Biochemist: What is the target, and where does the nanobody sit on it?

Structural biologist: It is a DUF982 domain-containing protein, and the site is a mostly helical surface with adjoining loops. Every structure and binding outcome here is computed, with nothing measured at the bench.

Biochemist: The target sequence is: MTNAVSLLSIRRVLNEFCEENCLPIGCSTAVDAAKYLMRIASTEAVSGSMLRSALDQWMAERVPVAA

The starting nanobody is: EVQLVESGGGLVQPGGSLTLSCAASGSIFSIIIMAWYRQAPGKKRELVAGITDDGTTLYMDSVKGRFTISRDNAKNSVYLQMNSLRAEDTAVYYCAALVIGPTFAEYWGQGTLVTVSS

The predicted pose of the binder on its target:
Amino acid sequence: MTNAVSLLSIRRVLNEFCEENCLPIGCSTAVDAAKYLMRIASTEAVSGSMLRSALDQWMAERVPVAA
Amino acid sequence: EVQLVESGGGLVQPGGSLTLSCAASGSIFSIIIMAWYRQAPGKKRELVAGITDDGTTLYMDSVKGRFTISRDNAKNSVYLQMNSLRAEDTAVYYCAALVIGPTFAEYWGQGTLVTVSS
């Protein structure tokens, strides 16, 4: 059974993620996060809670410490 | 604030084609993703296809090879070309946008019905 992810769930997860990570909404990391969530929602059956976990993992794996 | 208007729905035979259009107005430069969702009677709404502001396209597996999403920046419009239509594609199709404002916000059109039936 495929669980569809609503845009409402994606919006909610993004806003919580950005607030908790102190990310300005318009910054490149926040925009990349939005695109990442849409990509996984289009290719996988995921729930809203799975979206946040995936996003946290994505953030931990992708962000280098900038000099 | 963004407004979305869908068009192009109708009745079509299996194997046929339709093109859906979604015209956007308002704060259109704040749109980062536009997408088509569909909802069949008694089913949950599901993502069909999406396109990002940089032109990257996304499709659910069941429509890959049959549906094509595109955009026309001059008309602020997004299109869904649906080919090789099947009975299971029958649904109300919704245009949606993810927008940057004070927070991320979502906007939806009213939907356009596609019926695939003999």

Numbering is sequential along each chain, with no antibody scheme. Each candidate is compared with its parent sequence, the best design so far. Would you keep T52D/L58D/T103E or drop it?

Structural biologist: Either way; predicted binding hardly shifts, so the parent stays. In the binder's CDR2, position 52 still rests against target K35, while 58 trades target M38 and S42 for R39. In CDR3, E103 settles against target N15, which threonine only grazes.

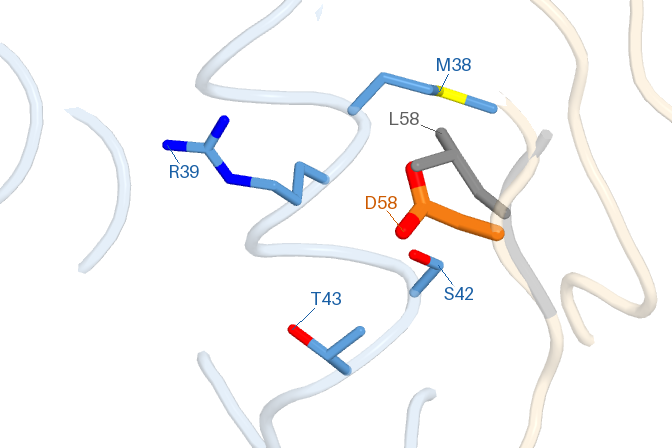
L58D, with the old side chain gray, the new one orange, and target M38, R39, S42 and T43 blue. Dashes in these pictures mark polar contacts in a single prediction; the description keeps to bonds found in a majority of the models.

Biochemist: How would T103R change the binder's engagement with the target?

Structural biologist: It leaves predicted engagement about the same, and the parent stands. Threonine brushes target N15 and I25, whereas arginine lies against N15, apparently adding little.

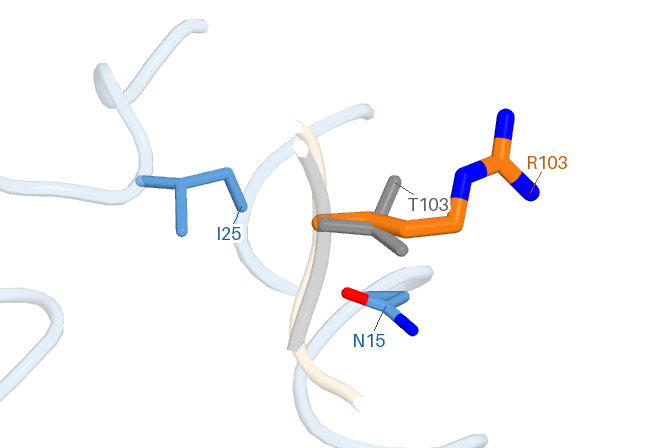
T103R beside target N15 and I25.

Biochemist: Would E106D be considered an affinity-maturing mutation?

Structural biologist: Yes, predicted affinity improves, and this becomes the parent sequence. The CDR3 glutamate contacts target L7, L8 and R11 and hydrogen-bonds to the L8 backbone. Aspartate gives up that bond but keeps both leucines and forms a salt bridge with R11, perhaps because its shorter side chain places the charge better. Binder Y37 also picks up target S6.

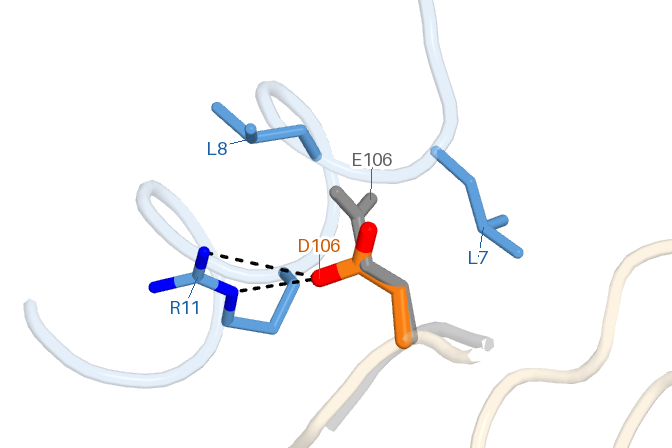
E106D with target L7, L8 and R11.

Biochemist: Would I32F/L58R/D106R make the binder better?

Structural biologist: Probably not; it looks far worse in prediction, with no reliable placement on the target. Arginine replaces the aspartate paired with target R11, so repulsion is plausible. But the mutations at 32, near target A34, and 58, against target M38 and S42, could also contribute.

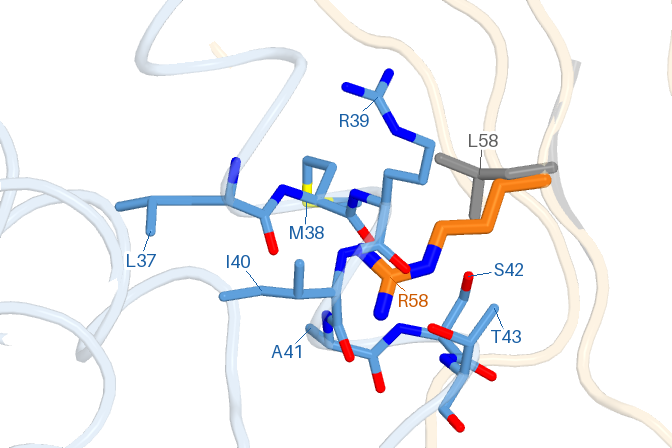
L58R laid onto the parent's pose, near target M38, R39 and S42.

Biochemist: Would you keep T56E/L58N/T103R or drop it?

Structural biologist: Keep it as the new parent; predicted binding improves. CDR2 position 56, previously without a steady partner, forms a salt bridge with target R39. Binder N58 retains target S42 but leaves M38, R103 meets target N15, and D106 adds packing against target R11. The new charge pair is an attractive explanation, though no candidate isolates it.

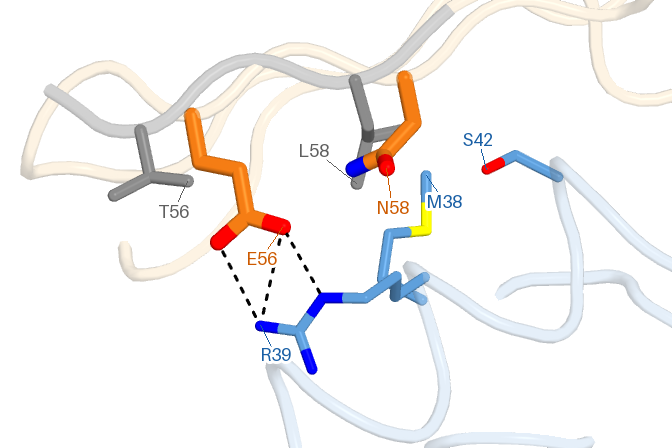
L58N and T56E with target M38, R39 and S42.

Biochemist: How would R103H/F104A/A105W change engagement?

Structural biologist: It weakens modelled engagement. The binder's F104 covers a hydrophobic patch of target L14, I25, A30 and A34. Alanine keeps only I25 and the backbone hydrogen bond to target N15, although binder I100 gains contacts around that patch. H103 loosens from target N15, position 105 still only skims target R11, and binder L47 loses target A41. Removing the ring may matter most, but these mutations come together.

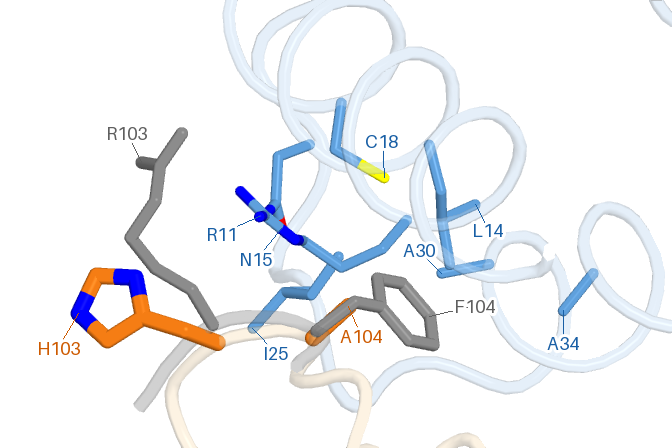
F104A and R103H with target L14, N15, I25, A30 and A34.

Biochemist: Would F104R mature affinity?

Structural biologist: No, predicted affinity erodes sharply, and no dependable pose emerges. The likely reason is that a charged side chain is costly to bury in the nonpolar patch that phenylalanine occupies.

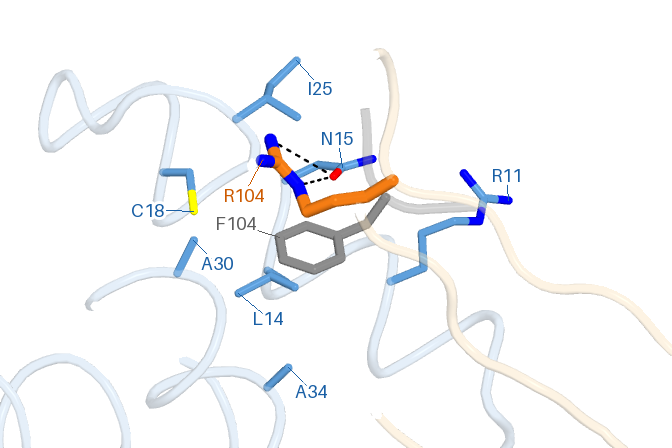
F104R amid target R11, L14, I25, A30 and A34.

Biochemist: Would I32S make the binder better?

Structural biologist: Probably not; it is predicted to be worse. This CDR1 isoleucine has no steady target contact, while serine just grazes target A34, and binder I33 gains contact with A34 too. Those contacts don't explain the decline.

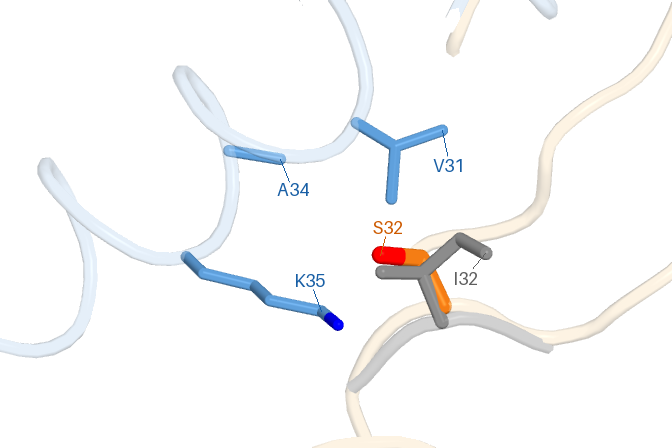
I32S near target V31, A34 and K35.

Biochemist: Is F104M one to keep or drop?

Structural biologist: Drop it; computed binding suffers. Methionine preserves contact with target L14, I25 and A30 and the backbone hydrogen bond to N15, but misses A34. A flexible chain probably fills this space less well than a broad, rigid ring.

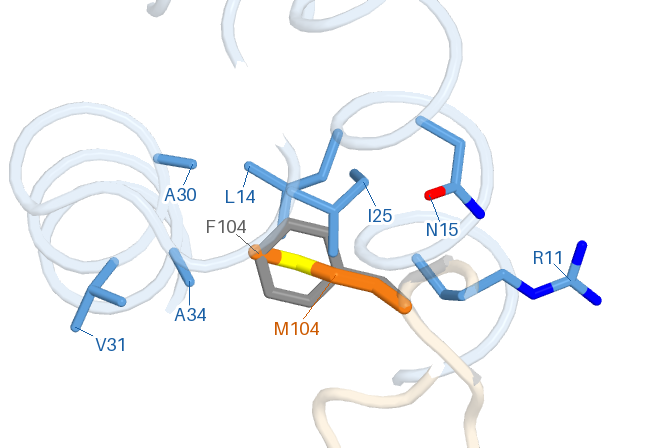
F104M with target L14, N15, I25, A30 and A34.

Biochemist: What would G101N/F104A/D106N do to engagement?

Structural biologist: It greatly weakens predicted engagement, leaving no trustworthy pose. The binder loses a glycine near target I25, the ring over the hydrophobic patch, and the charge that pairs with target R11. Their separate costs cannot be untangled here.

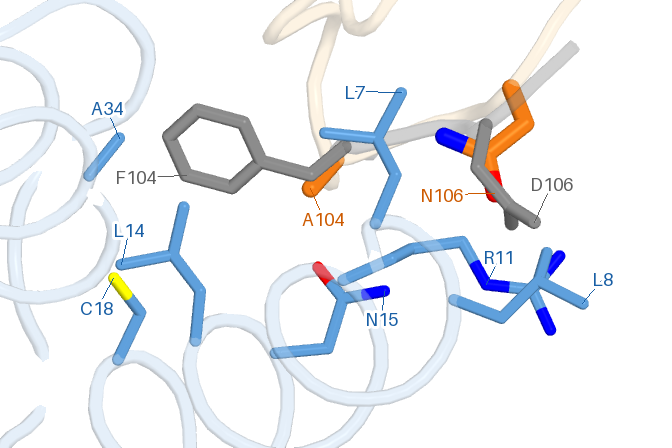
F104A and D106N with target L7, L8, R11, L14 and N15.

Biochemist: Would N58R count as affinity maturation?

Structural biologist: No, it erodes predicted affinity. Asparagine sits against target S42, whereas arginine lies against target R39. Bringing positive charges together may be the cost, and a new contact between binder K44 and target M1 does not make up the difference.

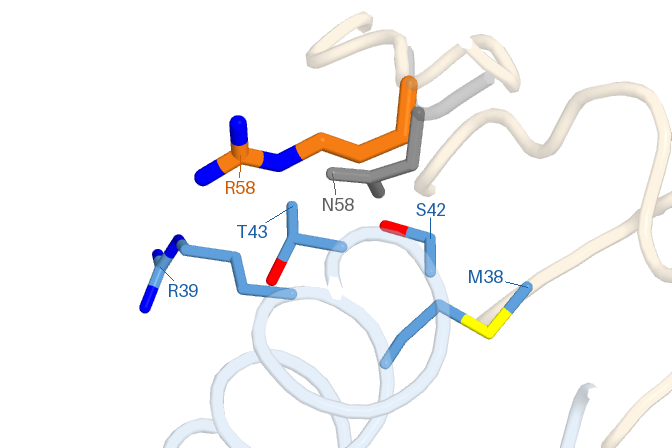
N58R beside target M38, R39, S42 and T43.

Biochemist: Would F104L make the binder better?

Structural biologist: Probably not; the prediction is far worse. Leucine rests against target R11, L14, N15 and I25, but loses phenylalanine's contacts with A30 and A34 and the backbone hydrogen bond to N15. Binder L47 also loses target A41. Being nonpolar seems insufficient here without the reach to span the patch.

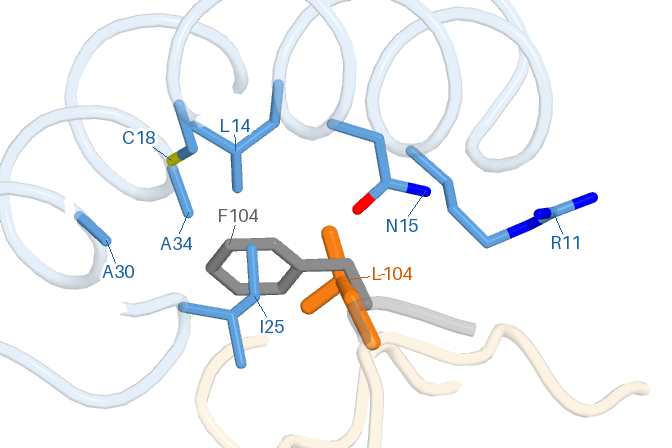
F104L with target R11, L14, N15, I25, A30 and A34.

Biochemist: Would you keep G50N or drop it?

Structural biologist: Keep it; predicted binding improves, and this becomes the parent sequence. The CDR2 glycine scarcely reaches target M38. Asparagine nestles against it and hydrogen-bonds to both its backbone and target S42, while binder I33 gains target A34 and K35. A small amide seems to fill a gap while satisfying the polar groups around it.

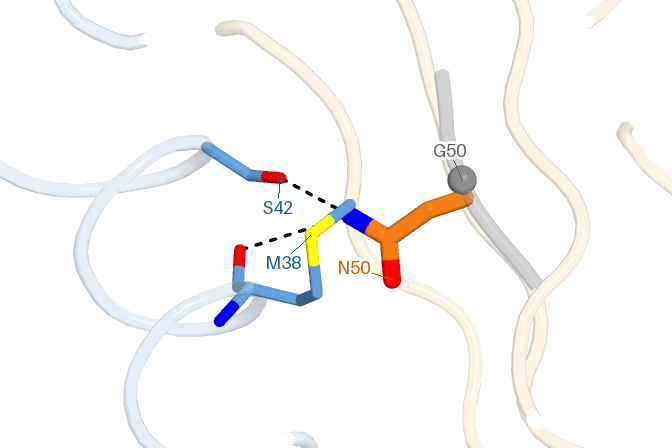
G50N with target M38 and S42.

Biochemist: How would N50R change engagement?

Structural biologist: It weakens modelled engagement severely. Arginine still contacts target M38, but loses the hydrogen bonds and puts its charge near target R39. Binder I33 also loses target A34 and K35, and binder Y37 loses target S6, suggesting that bulk and repulsion disturb the wider fit.

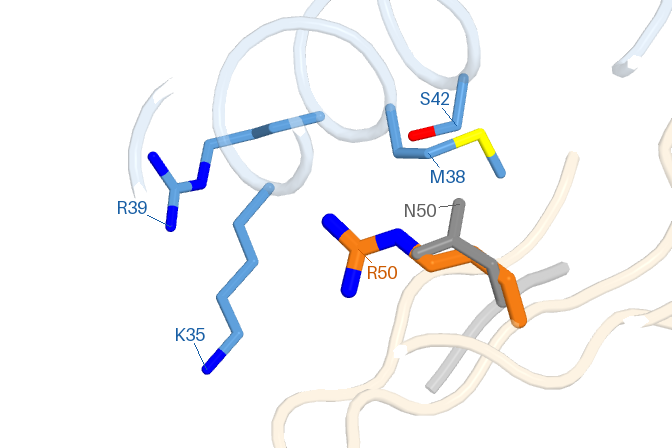
N50R among target K35, M38, R39 and S42.

Biochemist: Is I28T an affinity-maturing mutation?

Structural biologist: No, predicted affinity stays about flat, so the parent remains. Neither residue at this CDR1 position makes a lasting target contact, which probably explains the indifference.

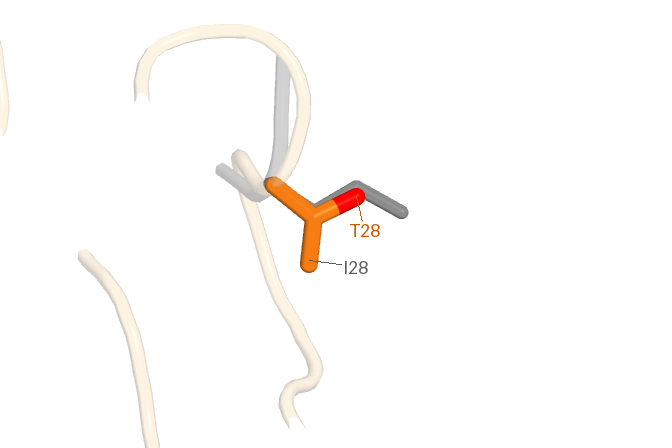
I28T, with no target residue close enough to be drawn.

Biochemist: Would A97M improve the binder?

Structural biologist: Probably not; the prediction looks much the same, and the parent stays. Either side chain at this CDR3 position only brushes target L7. Binder R45 gains a backbone hydrogen bond with target A4, while binder I33 and Y37 lose some packing, so the effects may cancel.

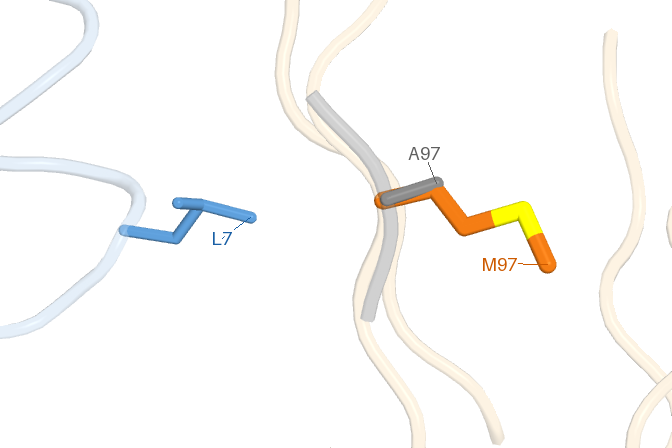
A97M near target L7.

Biochemist: Would you keep L98Y or drop it?

Structural biologist: Drop it; predicted binding suffers badly. The CDR3 leucine rests on target L7 and R11, whereas tyrosine reaches I10 and M38 instead. The binder's framework Y37 loses its hydrogen bonds to the backbone of target V5 and L7, along with its S6 contact. The larger ring may pry that region away.

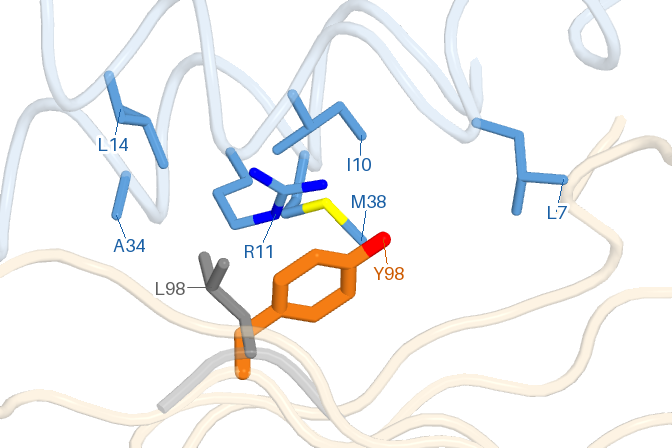
L98Y with target L7, I10, R11 and M38.

Biochemist: How would R103S affect engagement?

Structural biologist: It leaves computed engagement essentially unchanged, so arginine stays. Serine only skims target N15 and I25, giving up the closer N15 contact at little apparent cost. That agrees with the neutral result for T103R alone.

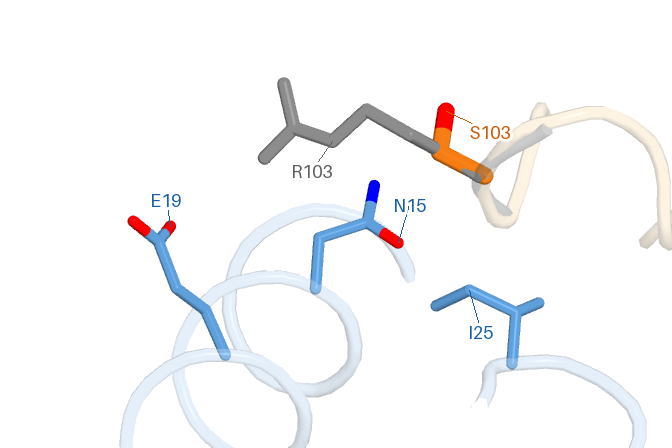
R103S near target N15, E19 and I25.

Biochemist: Would A35L/N58H/P102W mature affinity?

Structural biologist: No, predicted affinity falls steeply. In CDR1, L35 presses against target L7 and M38, where alanine only grazes M38. Binder N58 lies against target R39 in this parent, and histidine adds S42, while position 102 still hardly reaches target I25. Meanwhile, binder I33 loses target A34 and K35, and binder Y37 loses target S6. Added bulk may shift the fit, but no single mutation can be blamed.

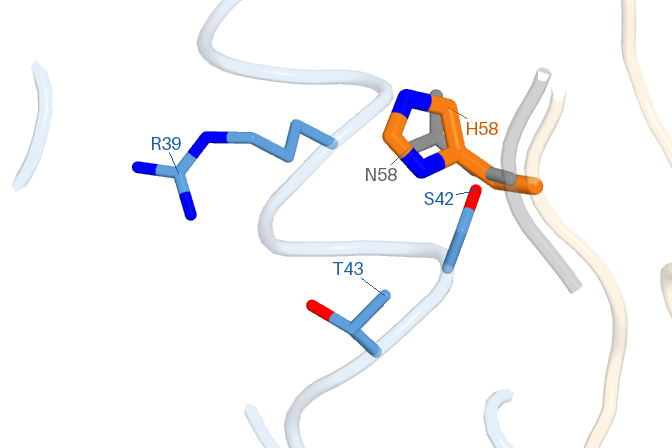
N58H beside target R39, S42 and T43.

Biochemist: Which design comes out best overall?

Structural biologist: The one carrying G50N/T56E/L58N/T103R/E106D. It is predicted to bind far better than the start, with moderate confidence in the modelled interface.

Its sequence is: EVQLVESGGGLVQPGGSLTLSCAASGSIFSIIIMAWYRQAPGKKRELVANITDDGETNYMDSVKGRFTISRDNAKNSVYLQMNSLRAEDTAVYYCAALVIGPRFADYWGQGTLVTVSS

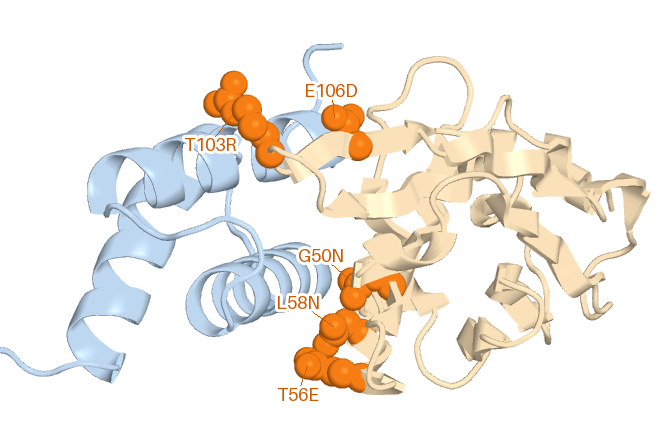
The final complex, with the target pale blue, the binder pale orange, and side chains that differ from the start as orange spheres.

Biochemist: What does this target want from a binder?

Structural biologist: The predictions favor a closely fitted hydrophobic surface with acidic residues facing the target's basic ones. Binder F104 covers target L14, I25, A30 and A34, and every replacement tried fares worse. Binder L98, Y37 and W108 gather around target L7, while binder I33 and L47 meet target M38.

Among polar residues, they favor asparagine at binder 50, hydrogen-bonding to target S42 and the M38 backbone, and aspartate over glutamate at 106, paired with target R11. Binder D53 and D54 pair with target K35, and binder E56 with target R39, though their individual contributions are untested. Position 103 is tolerant, whereas I32 is worth retaining despite having no clear partner.

They argue against arginine at binder 50 or 58, near target R39, against tyrosine's bulk at 98, and against giving up the aromatic ring at 104.